# Designing a minibinder for a DUF3368 domain-containing protein

The target is a DUF3368 domain-containing protein from the Bacteroidota/Chlorobiota group.

Target sequence: MIVVSDTSVIGNLLMVDKLHLLNALFEKVIIPDKVADELSALETFGYNVDNIFQAEIISVRSVKNREKVESLLEELDPGESEAIVLALELDIPLLLIDEKTGRAKAEELGIEVTGLLGILLRAKAKGSIPALKPIVDSLISDAKFFINDKLYKSVLLKARED

Starting binder: MTIDERALAAIKIVLFYFLNYPAYLDKKEMEEVMAKIRKFFKGELSDEEKEELIKELEEIIERMQKTLIEKGEEDDRF

Structure prediction before any mutation:
Amino acid sequence: MIVVSDTSVIGNLLMVDKLHLLNALFEKVIIPDKVADELSALETFGYNVDNIFQAEIISVRSVKNREKVESLLEELDPGESEAIVLALELDIPLLLIDEKTGRAKAEELGIEVTGLLGILLRAKAKGSIPALKPIVDSLISDAKFFINDKLYKSVLLKARED
Amino acid sequence: MTIDERALAAIKIVLFYFLNYPAYLDKKEMEEVMAKIRKFFKGELSDEEKEELIKELEEIIERMQKTLIEKGEEDDRF
């Protein structure tokens, strides 16, 4: 399966040392130029980004329809706008994205979405991880990850880790 | 915690906001803070400058926490 990704899913996987889950789930992850730029900023925060850009699974592609990107910038940030337009241009039905407004816009345009927690659920279902709770707990403890109690309990219930 | 451990903890939280909620961050403030974070990792900050950085990061974190609660952004993360 070939997917397009926004910045946050890839960045969060890198923060918990789980970027390799993309290899287990997808054949190719395509990112637009602006998402690549945003991920490069992770070096400022002390992360080695070479693992992202040297991985053969991750491919950077330029968006051609700049006018459509401009129209989305009224609601969305640049990385989200480019990722949505790129998915449309490449006829790719699945976008990795967490941000609420971006997810809603993608769905309005007929693009299926999944986020970080959806990736962890897929990885567990495929047997790539034994449990997602330790990973979610690491996000909370290390980064003060904003997850309300209802969402936390819901993802654990779906994973059968409650 | 050591001053370096406190700085690292605050830096990770701000990174989370930078990745997940960049639209709510002030771009000029983030550019200034990121320049100081670069100096931190290069060992170029005094202890006093590290305390100043931690205070700046904590102010960003507090503002972001209030903003995200008001917006309810966490509910759509599936």

All structures and binding outcomes here are computational predictions, not measurements.

## Mutant 1: F78R

Problem: The binder's last residue, F78, lies in a loop against target L121, L151, S154, V155 and K158. What does F78R do?

Solution: Predicted affinity increases, and this mutant becomes the current lead. Arginine only grazes target D98, R103, L116 and L117, so the contacts do not explain the gain.

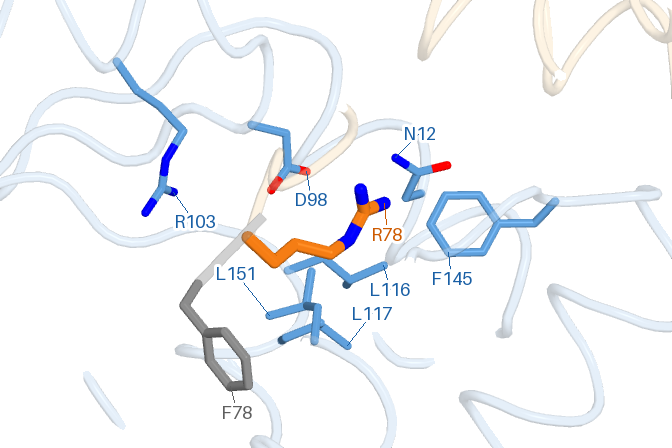
F78R near target D98, R103, L116 and L117, with the old side chain gray, the new one orange and target residues blue. These views use one predicted model apiece and draw its polar contacts as dashes; some don't hold up in repeat predictions, and the text doesn't count them.

## Mutant 2: R38M

Problem: R38, in binder helix 2, rests against target T44 and hydrogen-bonds to it. How does R38M compare?

Solution: Predicted affinity decreases. Methionine still touches T44 but loses the hydrogen bond, which probably accounts for the cost.

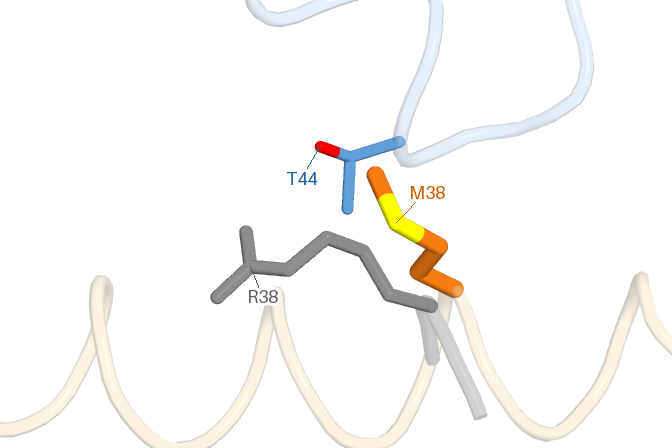
R38M beside target T44.

## Mutant 3: L19M

Problem: L19, in binder helix 1, nestles against target G11, M15 and L42. What follows from L19M?

Solution: Predicted affinity decreases sharply, and no reliable binding pose emerges. Both side chains are hydrophobic, so the site may depend on leucine's shorter, branched shape.

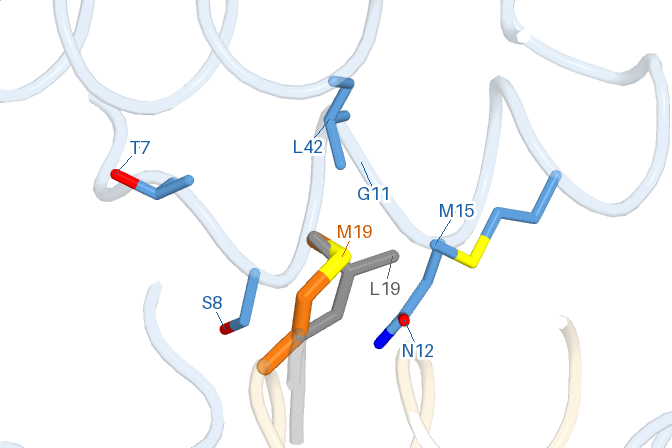
L19M among target G11, N12, M15 and L42.

## Mutant 4: F41K

Problem: F41, in binder helix 2, lies against target F45 and G46. What is the effect of F41K?

Solution: There is a large decrease in predicted affinity, and the binder's placement becomes uncertain. A flexible, charged lysine is probably a poor cover for this nonpolar patch.

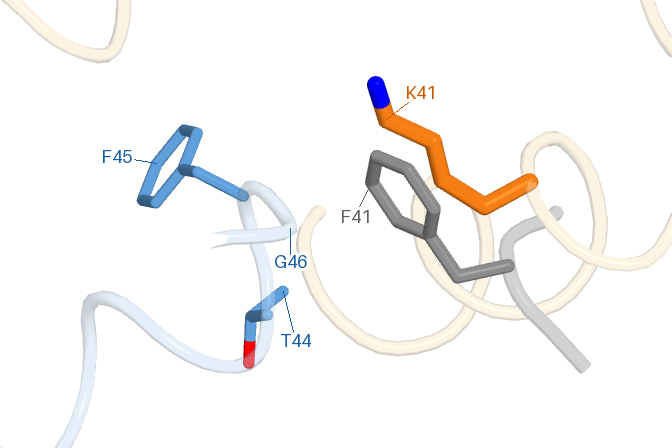
F41K beside target T44, F45 and G46.

## Mutant 5: F18H

Problem: F18, in binder helix 1, contacts target A41 and F45. How does F18H fare?

Solution: Predicted affinity decreases steeply, with no dependable pose. Histidine keeps a ring, but a smaller, more polar one that likely suits these hydrophobic partners less well.

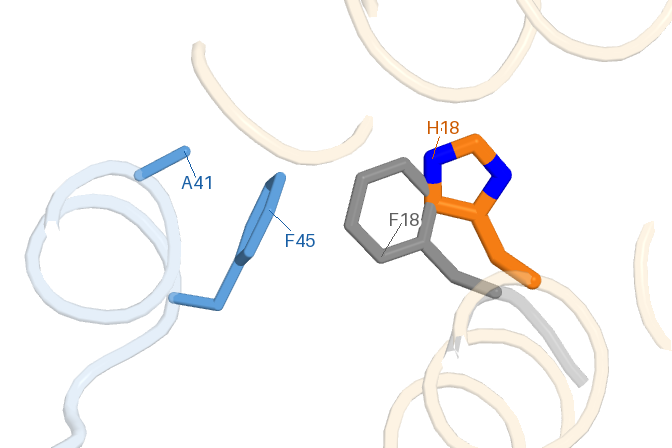
F18H beside target A41 and F45.

## Mutant 6: F41L

Problem: The current lead still has F41 against target F45 and G46. What happens with F41L?

Solution: Predicted affinity decreases, though less than with lysine. Leucine holds on to F45 but loses G46, while binder P22 picks up target D77. A smaller hydrophobic side chain seems to replace the ring only in part.

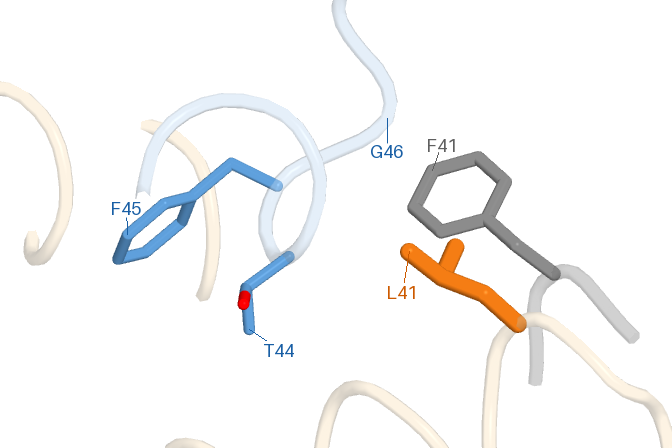
F41L beside target T44, F45 and G46.

## Mutant 7: L19Y

Problem: L19Y puts an aromatic ring where the binder's leucine meets target G11, M15 and L42. What is the result?

Solution: The mutation greatly decreases predicted affinity, and the binder cannot be placed reliably. Tyrosine may be too bulky; together with L19M, this suggests a site selective for shape.

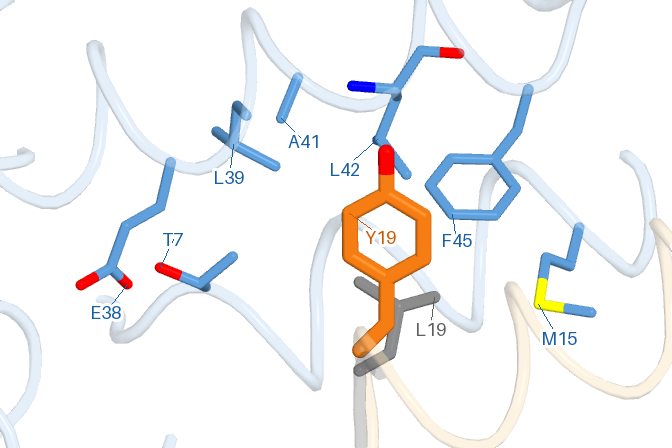
L19Y laid onto the earlier design's pose, near target T7, M15, L39 and L42.

## Mutant 8: K12W

Problem: K12, in binder helix 1, touches target M15. What does K12W change?

Solution: Predicted affinity decreases, although tryptophan keeps M15 and also reaches target D142 and A143. The contacts alone do not explain this, but losing a positive charge near the acidic D142 may contribute.

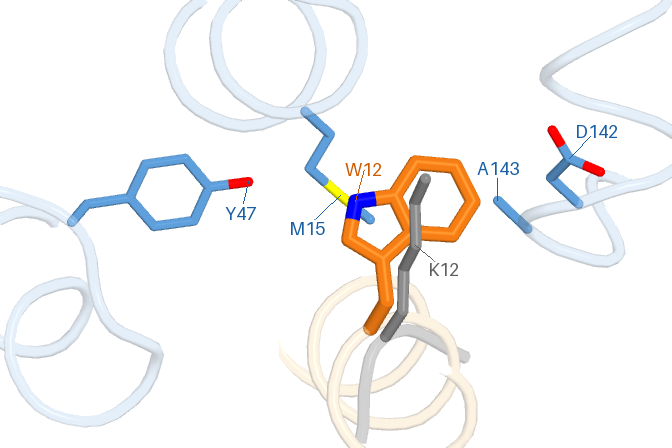
K12W near target M15, Y47, D142 and A143.

## Mutant 9: M34L and L68I

Problem: M34, in binder helix 2, contacts target T44 and F45, while L68, in helix 3, has no consistent partner. How do M34L and L68I fare together?

Solution: The pair decreases predicted affinity. L34 keeps both partners and I68 meets target F146, so no lost contact explains the result, and neither mutation can be singled out.

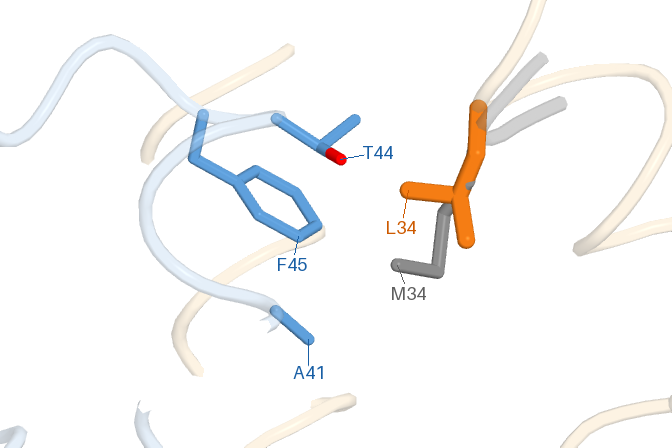
M34L beside target A41, T44 and F45.

## Mutant 10: R77Y

Problem: R77, in the binder's terminal loop, leans on target D98. What does R77Y do?

Solution: Predicted affinity is about unchanged, and the current lead keeps R77. Tyrosine touches target D98, L117 and F145, and its backbone hydrogen-bonds to those of target L116, L117 and G118. Binder D76 gains a salt bridge to target R103 and binder R78 reaches target L151, while binder F16 loses target A143. Extra contacts need not improve a prediction.

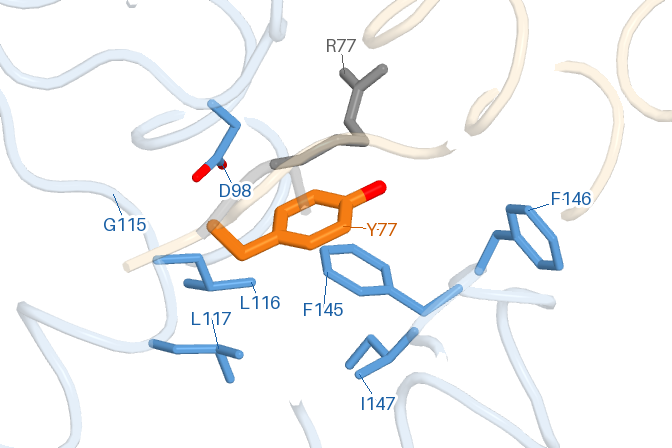
R77Y near target D98, L116, L117 and F145.

## Mutant 11: F41A

Problem: F41A puts a methyl group in place of the binder ring that meets target F45 and G46. What follows?

Solution: Predicted affinity decreases markedly, leaving no trustworthy pose. All three replacements point to a need for hydrophobic bulk here, which leucine partly supplies.

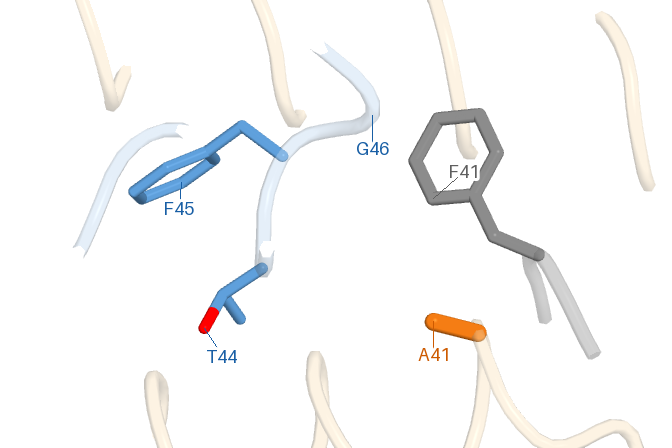
F41A beside target T44, F45 and G46.

## Mutant 12: L15A

Problem: L15A puts a methyl group in place of a binder helix 1 side chain that meets target M15, L42, F45 and Y47. What follows?

Solution: A large increase in predicted affinity makes this the current lead. A15 touches only F45, but binder L19 now also reaches target T7, S8 and N12. Removing bulk probably lets helix 1 settle closer, seating L19 more fully.

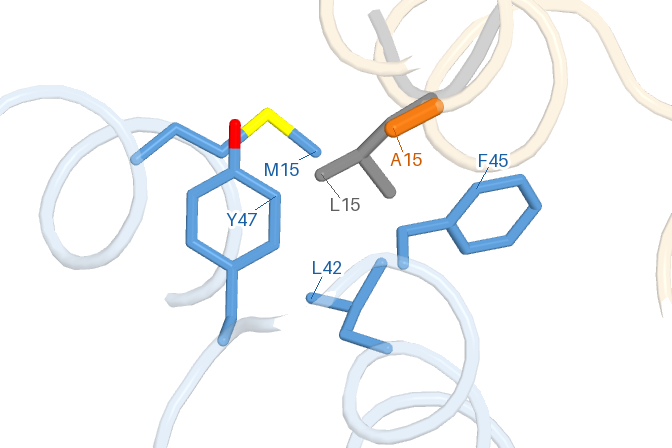
L15A among target M15, L42, F45 and Y47.

## Mutant 13: Q65D

Problem: Q65, in binder helix 3, just brushes target K144. What is the effect of Q65D?

Solution: Predicted affinity holds roughly steady, and the mutation is not kept. Aspartate forms a salt bridge with K144, but binder L68 and R77 lose touch with target F146 and D98, respectively, perhaps offsetting it.

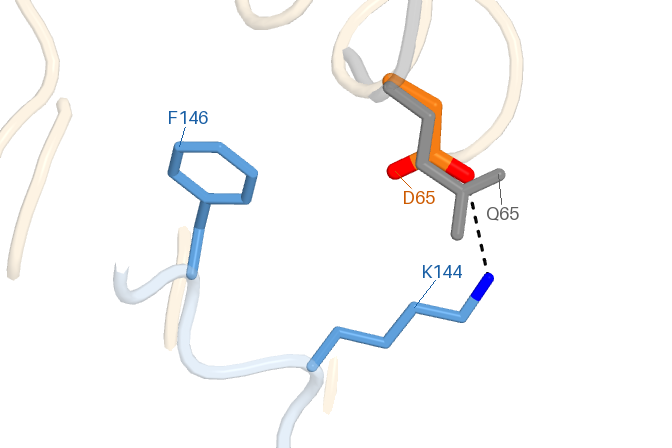
Q65D beside target K144 and F146.

## Mutant 14: D75Y and R78V

Problem: In the current lead's terminal loop, D75 hydrogen-bonds to target N148. Binder R78 sits against the like-charged target R103 and shares a backbone hydrogen bond with target L117. What do D75Y and R78V do together?

Solution: Predicted affinity increases, and both mutations join the current lead. Y75 lies against target D98, L117, F145 and L151. It hydrogen-bonds to target D98 and the L116 backbone, and pairs its own backbone with those of target F146 and N148. V78 makes backbone hydrogen bonds to target R103 and G115.

Elsewhere, binder F16 reaches target L139, binder E74 hydrogen-bonds to target N148, and binder D76 forms a salt bridge with target K100. Anchoring by tyrosine and relief of charge repulsion may both help, but their shares cannot be separated.

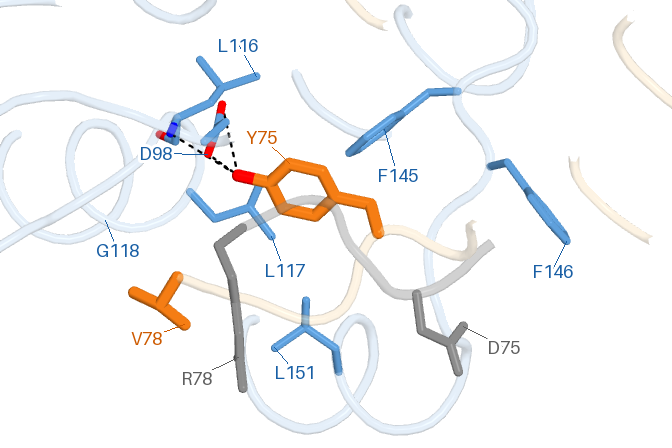
D75Y and R78V near target D98, L116, L117, F145 and L151.

## Mutant 15: F16A and N20S

Problem: In binder helix 1, F16 contacts target M15, L139, A143 and F145, and N20 hydrogen-bonds to target N12. How does combining F16A and N20S turn out?

Solution: The result is a decrease in predicted affinity. A16 keeps only M15 and A143, and S20 scarcely reaches target S8 and N12. Binder Y75 also loses its hydrogen bonds to target D98 and L116. The shorter side chains probably give up useful packing and polar contact, though either mutation could dominate.

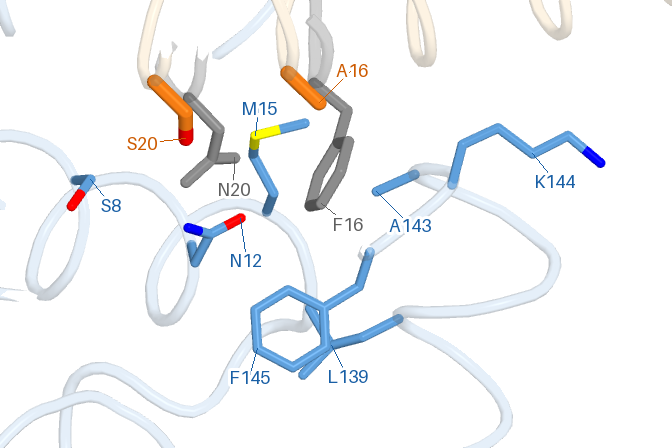
F16A and N20S near target N12, M15, L139, A143 and F145.

## Mutant 16: D76E and V78R

Problem: In the binder's terminal loop, D76 forms a salt bridge with target K100, and the V78 backbone hydrogen-bonds to target R103 and G115. What happens with D76E and V78R?

Solution: Predicted affinity decreases. E76 finds no lasting partner, and R78 loses those hydrogen bonds while bringing positive charge near R103. Binder Y75 also loses its hydrogen bond to target D98. Repulsion and the missing salt bridge are both plausible causes.

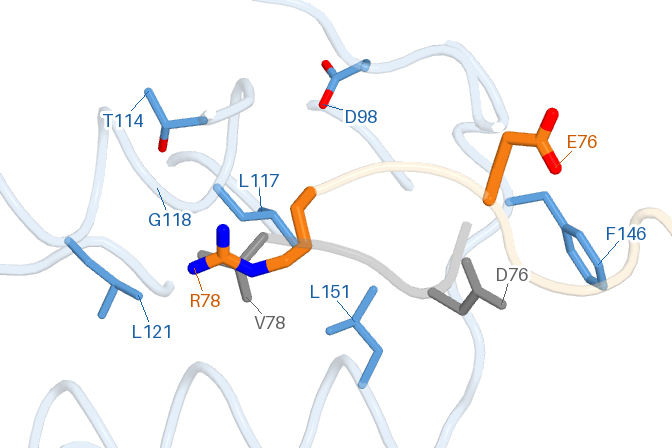
D76E and V78R near target D98, T114, L117 and L121.

## What this target wants from a binder

The best design is mutant 14, with far higher predicted affinity than the start. It carries L15A, D75Y and F78V, the last by way of arginine.

Final binder: MTIDERALAAIKIVAFYFLNYPAYLDKKEMEEVMAKIRKFFKGELSDEEKEELIKELEEIIERMQKTLIEKGEEYDRV

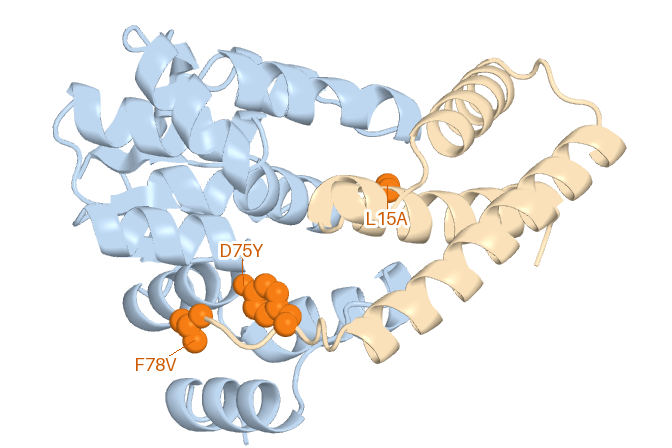
The final complex, with the target pale blue, the binder pale orange and side chains that differ from the start as orange spheres.

The predictions favor a hydrophobic cluster around target F45, made of binder I11, A15, F18, M34, I37 and F41. Phenylalanine is preferred at 18 and 41, leucine at nearby 19, and a small side chain at 15. R38 supplies a hydrogen bond to target T44, and lysine does better than tryptophan at 12. Binder F16 and N20, tested only together, are favored for hydrophobic packing and a hydrogen bond to target N12.

In the terminal loop, the favored combination is aromatic Y75 against target L117 and F145, acidic D76 beside target K100, and uncharged V78 near target R103.

The predictions argue against the bulk of leucine at 15, longer or larger side chains at 19, a polar ring at 18, and smaller or charged residues at 41. They appear to reward the fit of the whole interface more than added contacts at any one position.